A protein surface that mixes greasy side chains with charged ones poses an awkward problem: a binder has to cover the nonpolar parts without leaving buried charges short of partners. This site on TusC, a sulfurtransferase complex subunit from Gammaproteobacteria, was such a surface, spread over helices, strands and loops. The binder was a nanobody (VHH). All structures and effects described here were computed rather than measured, by modelling each complex and comparing the predicted interfaces.

Target sequence: MSTTETKNLLFVFDKAPHSSPAAKEGLDALLTASAFGQNVTLLLIGDGIYQIMTNQDPSLLPSKNTAAIFQALDMYGIEKIVTLQSTLDERNLTTADLTIECGIISNDEIADLYSAQQQILSF

Starting nanobody: EVQLVESGGGLVQPGGSLRLSCTTSTSLSSFSLMGWYRQAPGKQRELVASIKRDGSTAYADSMKGRFTISRDNARNTVFLEMNNLTTEDTAVYYCNARARESLYYTDIYWGQGTQVTVSS

A model of the two together, with the target as the first chain:
Amino acid sequence: MSTTETKNLLFVFDKAPHSSPAAKEGLDALLTASAFGQNVTLLLIGDGIYQIMTNQDPSLLPSKNTAAIFQALDMYGIEKIVTLQSTLDERNLTTADLTIECGIISNDEIADLYSAQQQILSF
Amino acid sequence: EVQLVESGGGLVQPGGSLRLSCTTSTSLSSFSLMGWYRQAPGKQRELVASIKRDGSTAYADSMKGRFTISRDNARNTVFLEMNNLTTEDTAVYYCNARARESLYYTDIYWGQGTQVTVSS
């Protein structure tokens, strides 16, 4: 860290792509935080995992613009993108079903992740 | 102790070109991602271009085809070539480097910035 005051921020997406506009608002906030040098982690759980799926059901897919943003997050400095194994298992998904590289963390790891954050934001 | 030093900014007329350089104190291979951001007066800082360790690049839409990011590993330098500049490109340009340390932590480094002024 080149200065003091870098914060660890966790962005939790838990809503399906078409159930609310929250994903767009969350992506805007995530990109802004990263552009100002905050240490950003994206956690996709529950139905939020559908934001990054490859499946053919149009009702589960995000809008084209939102999907494109998720696929470019690493180039915007968001490299820590994670989900739970249980999120995948409950939906019969594997990492092969996802459009981007997404780390899988355990229940122990998620507790550690939450405790390390200065702010946790849900969308 | 990682330091990023920008150079190449200055005053240029509209339609002109500049090449910004960002030299790092450590090997570029230490960073998973490097990039250029800019901040105009009264505006939020925005990504201009980024380049990964493997050479893949991305650009903000407003820079389409006018800007090119590149890296020279032997010289520990990342470049931003800016062409067809307009007054809207006037900003301080910052070099940024990121080194992913763990699942929970990324080291993030910023340069001091170099002023680019496009004025007729």

Residues are numbered sequentially along each chain, without an antibody numbering scheme. In the starting model, the nanobody's CDR2 sat by target D74 and M75, its framework covered A35, F36 and G37, and CDR3 reached across K80 toward I105 and L113. Each variant was built on and compared with the reference, the best design up to that point.

## Variant 1: S50W

Binder S50, in CDR2, packed against target M75 and hydrogen-bonded to its backbone. With tryptophan there, predicted affinity was higher, and S50W entered the reference.

The pose shifted, and W50 lay against target G77. Binder L33 gained contact with G77 and E79, and binder Y37 bonded to the backbone of target S34, while framework packing on A35, F36 and Y76 was lost. Glycine leaves room for a flat ring to approach the backbone, which may have helped, although the whole rearrangement could have contributed.

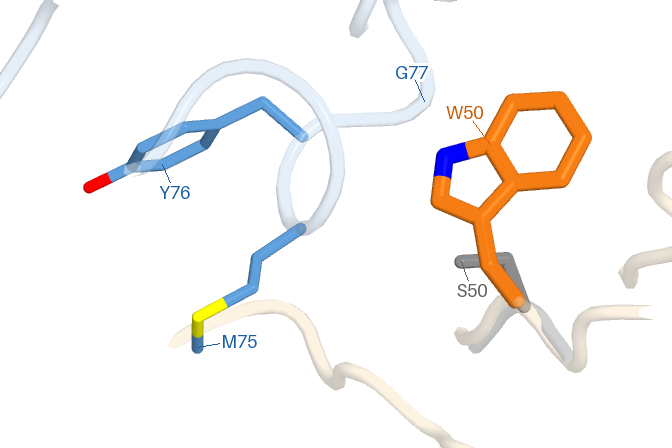
S50W near target M75, Y76 and G77, with the old binder laid onto the new pose, the old side chain gray, the new one orange and target residues blue. Here and below, any dashes link polar atoms that lie close in one sampled model; the discussion ignores those that don't recur across predictions.

## Variant 2: Y105F

In CDR3, binder Y105 hydrogen-bonded to the backbone of target D112 and rested on A116. Changing it to phenylalanine left predicted affinity far lower, and the reference stayed as it was.

The variant could not be placed confidently on the target. Phenylalanine keeps the ring but lacks the hydroxyl, so the bond to D112 may have mattered in this reference.

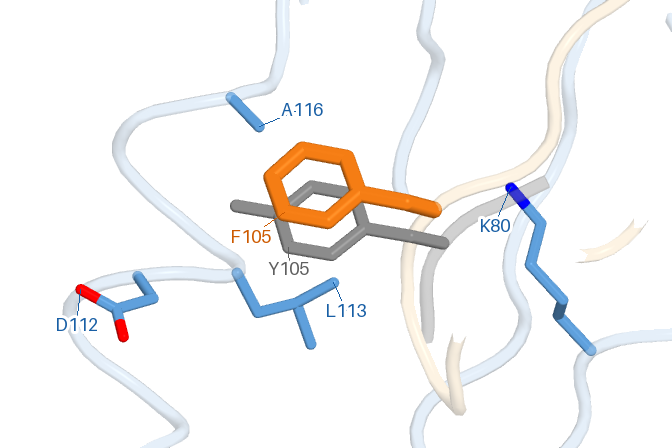
Y105F with target K80, D112, L113 and A116.

## Variant 3: Y104D

The neighbouring binder residue, Y104, packed against target I105, E109 and L113. Aspartate in its place gave a much lower predicted affinity and was dropped.

No reliable pose emerged. A short, negative side chain would cover I105 and L113 poorly and could be repelled by E109.

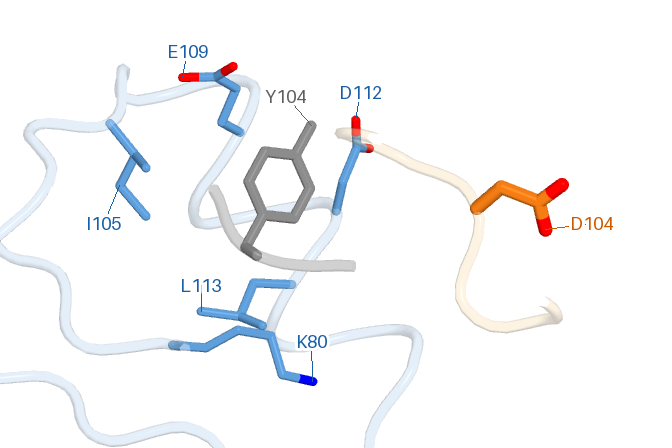
Y104D, laid onto the earlier design's pose, with target K80, I105, E109, D112 and L113.

## Variant 4: A58M

Binder A58, in CDR2, touched target M75. Lengthening it to methionine left predicted affinity essentially unchanged, so alanine was retained.

M58 packed on target Y76 instead, and framework residues R45 and Y94 picked up contacts along target T3, T4 and E5. New contacts did not by themselves make a better design.

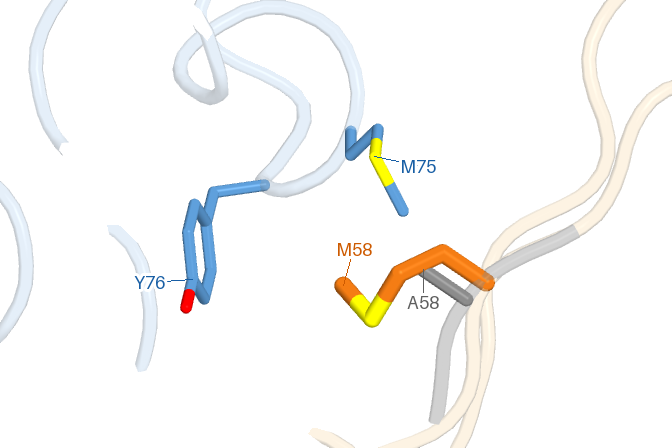
A58M beside target M75 and Y76.

## Variant 5: Y104N

Asparagine was next to replace binder Y104 against target I105, E109 and L113. Predicted affinity was again far lower, and tyrosine stayed.

The binding mode was uncertain. Since asparagine is neutral, charge repulsion alone seemed an insufficient explanation for the aspartate result; both residues probably offered too little nonpolar surface.

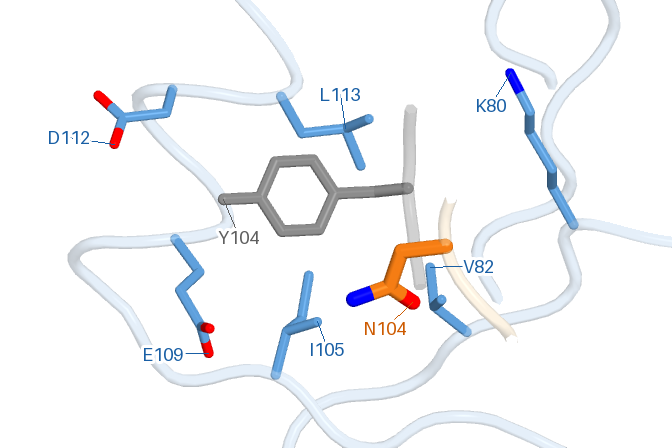
Y104N among target K80, V82, I105, E109, D112 and L113.

## Variant 6: Y104F

This substitution removed only the hydroxyl from the binder ring lying on target I105, E109 and L113. The result was a far lower predicted affinity, and the variant was discarded.

No dependable pose was found. Y104 made no evident hydrogen bond in this reference, so its contacts did not explain the loss. Being nonpolar was apparently not enough here.

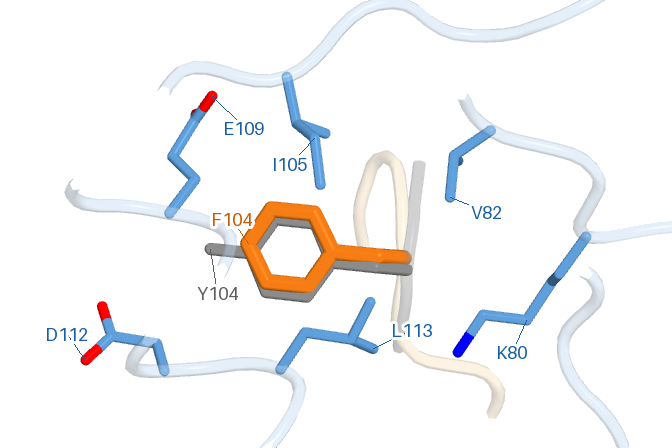
Y104F with target K80, V82, I105, E109, D112 and L113.

## Variant 7: Y104H

Histidine offered a smaller, more polar ring where binder Y104 met target I105, E109 and L113. Predicted affinity was much lower than for the reference, which kept its tyrosine.

The complex could not be modelled with confidence. Together with phenylalanine, this suggested that an aromatic ring as such did not satisfy the position.

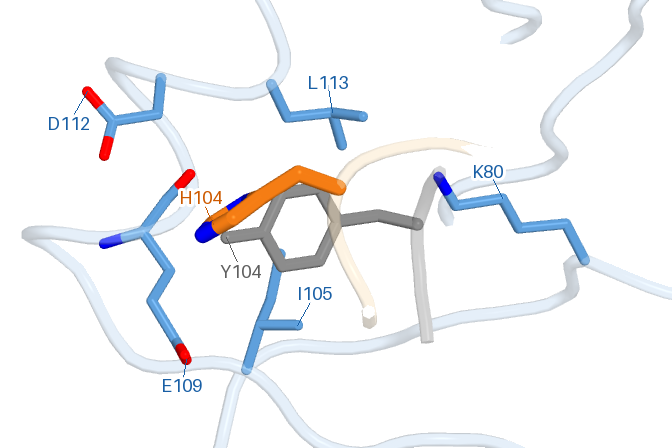
Y104H near target K80, I105, E109, D112 and L113.

## Variant 8: I108T

Binder I108, late in CDR3, packed on target N39. Threonine brought predicted affinity far lower, and isoleucine was kept.

The variant had no well-defined pose. Threonine shares isoleucine's branching but is smaller and polar, so lost nonpolar packing was a plausible cause, even beside an asparagine.

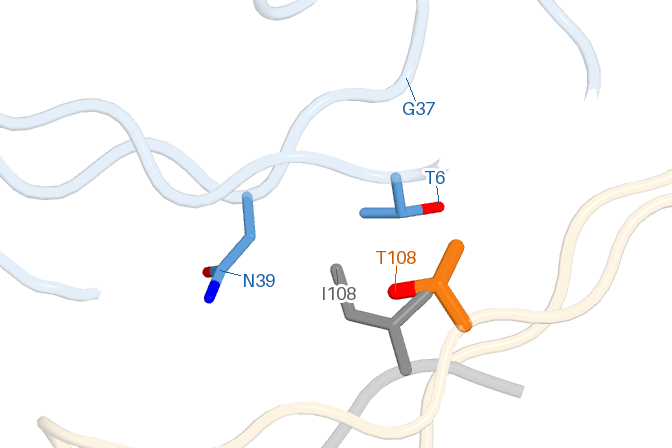
I108T with target T6, G37 and N39.

## Variant 9: L103W

Binder L103, in CDR3, lay against target G103 and I105. Tryptophan made predicted affinity higher, and L103W joined S50W in the reference.

W103 spread over target V82, E101, C102 and G103, and binder W50 added packing on M75 and Y76. The broad ring probably covered surface that leucine could not reach. The gain came despite lost hydrogen bonds from binder Y37, Y105 and T106 to target S34, D112 and N39, respectively.

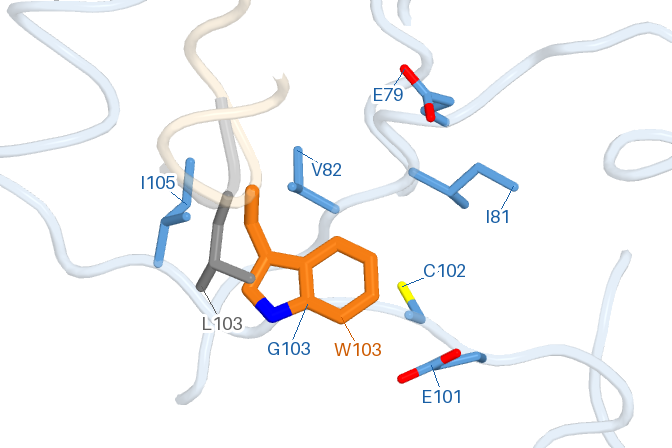
L103W with target E79, I81, V82, E101, C102, G103 and I105.

## Variant 10: I108H

Binder I108, still against target N39, was changed to histidine. Much lower predicted affinity followed, leaving the reference unaltered.

As with threonine, the pose was unreliable. A smaller polar group and a polar ring had both fared badly, consistent with a preference for aliphatic packing.

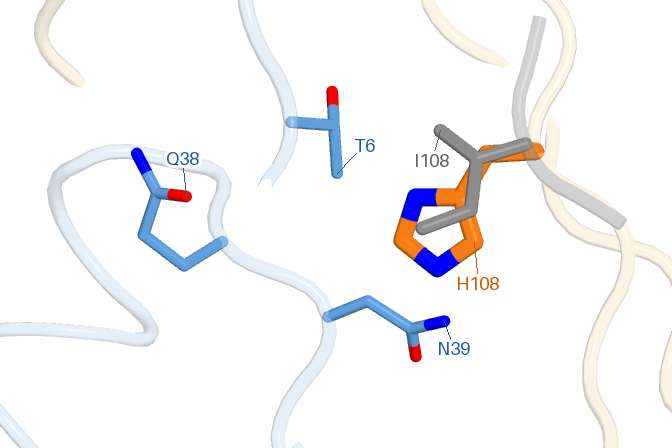
I108H beside target T6, Q38 and N39.

## Variant 11: W50D

Binder W50 now covered target M75, Y76 and G77. With aspartate, predicted affinity was far lower, so tryptophan remained.

No trustworthy complex was obtained. The substitution removed a large packing surface and would have put a negative charge near target D74, and either could account for the result.

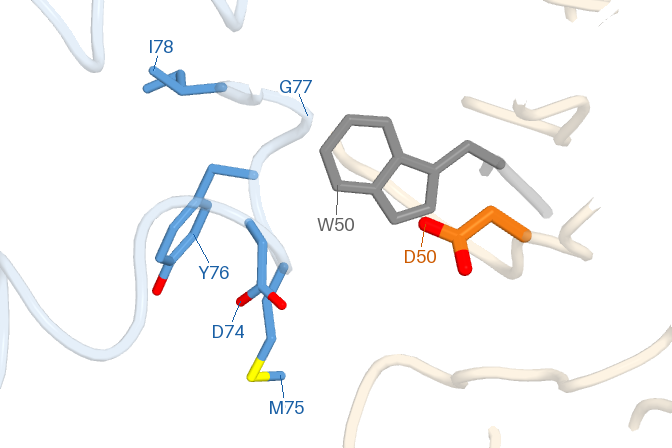
W50D with target D74, M75, Y76, G77 and I78.

## Variant 12: R100W/Y104H

Two CDR3 residues changed together. Binder R100 packed on target E79 and K80 and bonded to the E79 backbone, while binder Y104 touched E109 and L113. The pair gave a far lower predicted affinity, and neither substitution was kept.

The pose could not be established. Y104H had already been very costly in an earlier reference, so this variant revealed little about R100W alone.

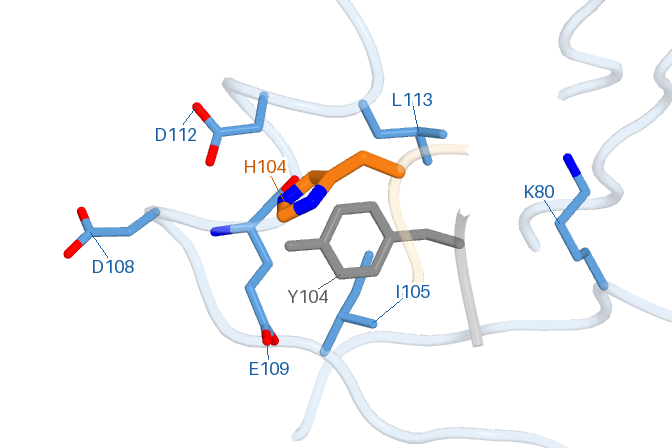
Y104H, laid onto the earlier design's pose, with target K80, I105, D108, E109, D112 and L113.

## Variant 13: Y105D

By this stage binder Y105 only grazed target K80. Predicted affinity was lower with aspartate, which was not adopted.

D105 likewise made only marginal contact with K80, despite their opposite charges. Binder W50 lost its packing on M75 and R100 its packing on K80, while Y37 regained the S34 bond and A58 touched M75. The effect may have been indirect, through the shape of CDR3. The earlier Y105F loss arose in a different reference, so the two were hard to compare.

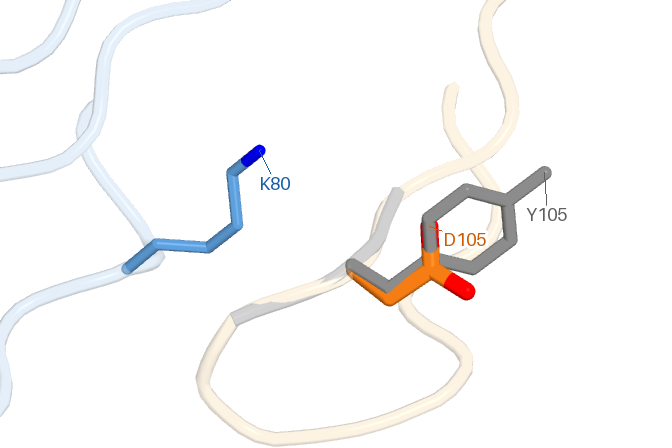
Y105D next to target K80.

## Variant 14: L33Y

Binder L33, in CDR1, packed on target G77 and E79. Tyrosine yielded a lower predicted affinity, and leucine stayed.

Y33 kept that packing and added a hydrogen bond to the backbone of target D74. Binder Y37 also regained its S34 bond, but R98 lost one to the backbone of target G37. The larger ring may have unsettled its neighbours, though the contacts gave no clear explanation.

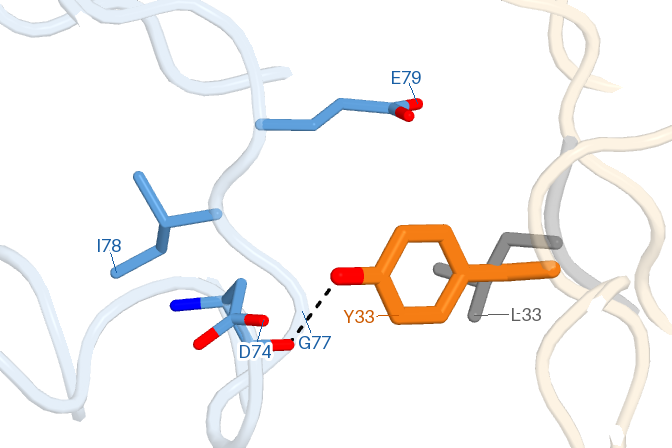
L33Y with target D74, G77, I78 and E79.

## Variant 15: Y104I

Isoleucine replaced binder Y104, which was resting on target E109 and L113. Predicted affinity was higher, and Y104I was carried forward.

I104 packed on target E109, D112 and L113. Binder W103 extended to target K80, and T106 exchanged packing on K80 for a hydrogen bond. A compact, branched hydrocarbon may have fitted this helix better than the rings or short polar groups. However, the other single substitutions here preceded L103W, so the preference could depend on that neighbour.

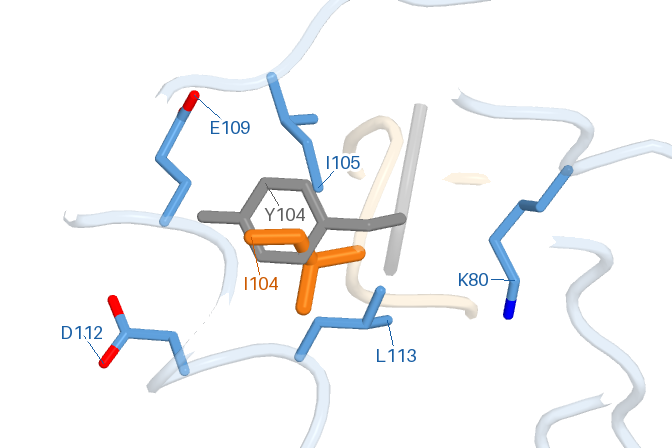
Y104I among target K80, I105, E109, D112 and L113.

## Variant 16: S32T/E101R

Binder S32, in CDR1, hydrogen-bonded to target E79, whereas binder E101, in CDR3, had no persistent target contact. Together the substitutions gave a higher predicted affinity, and both entered the reference.

T32 preserved the bond to E79, R101 still had no lasting partner, and binder I104 gained packing on target I105. Threonine may have steadied CDR1, or the charge reversal may have suited the acidic target. Neither was tested alone, so neither could take the credit.

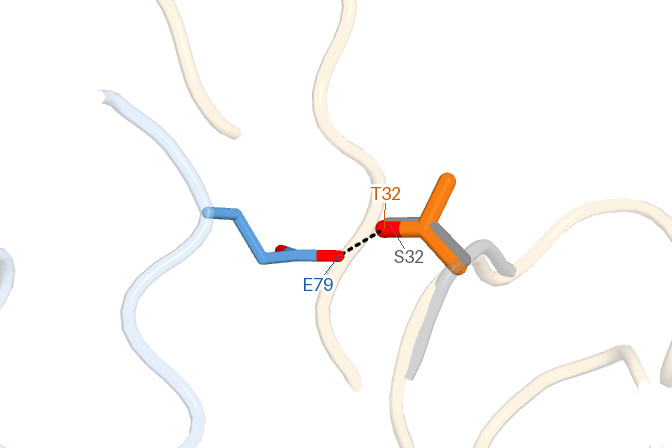
S32T beside target E79.

## The resulting design and its target

The best design combined S32T, S50W, E101R, L103W and Y104I. Its interface was modelled with confidence, and its predicted affinity was far higher than that of the starting nanobody.

Final nanobody: EVQLVESGGGLVQPGGSLRLSCTTSTSLSSFTLMGWYRQAPGKQRELVAWIKRDGSTAYADSMKGRFTISRDNARNTVFLEMNNLTTEDTAVYYCNARARRSWIYTDIYWGQGTQVTVSS

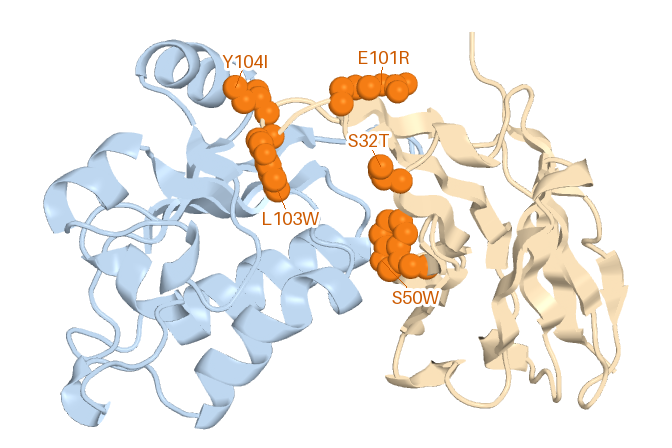
The whole final complex, with the target pale blue, the binder pale orange and side chains that differ from the start shown as orange spheres.

The predictions favored nonpolar side chains of particular shapes: tryptophan at binder position 50 over target Y76 and G77, tryptophan at 103 over V82 and E101 to G103, and isoleucine at 104 against I105 and the helix bearing L113. Leucine at binder 33 and isoleucine at 108 were preferred to the alternatives tried, as was tyrosine at 105.

Polar partners surrounded this packing in the final model. Binder T32 and R100 bonded to target E79, K52 formed a salt bridge with D74, T106 bonded to K80, and R98 engaged the backbone of G37 and Q38. Framework residues, including Y37, R45 and W110, held the target's N-terminal segment and the stretch from S34 to G37, although their importance went untested.

The predictions argued against aspartate at binder 50, 104 or 105, polar replacements at 104 or 108, and tyrosine at 33. They also gave reason to distrust seemingly mild tyrosine-to-phenylalanine swaps at 104 and 105. Overall, they favored well-fitted nonpolar packing, with the surrounding polar partners preserved, over simply adding contacts.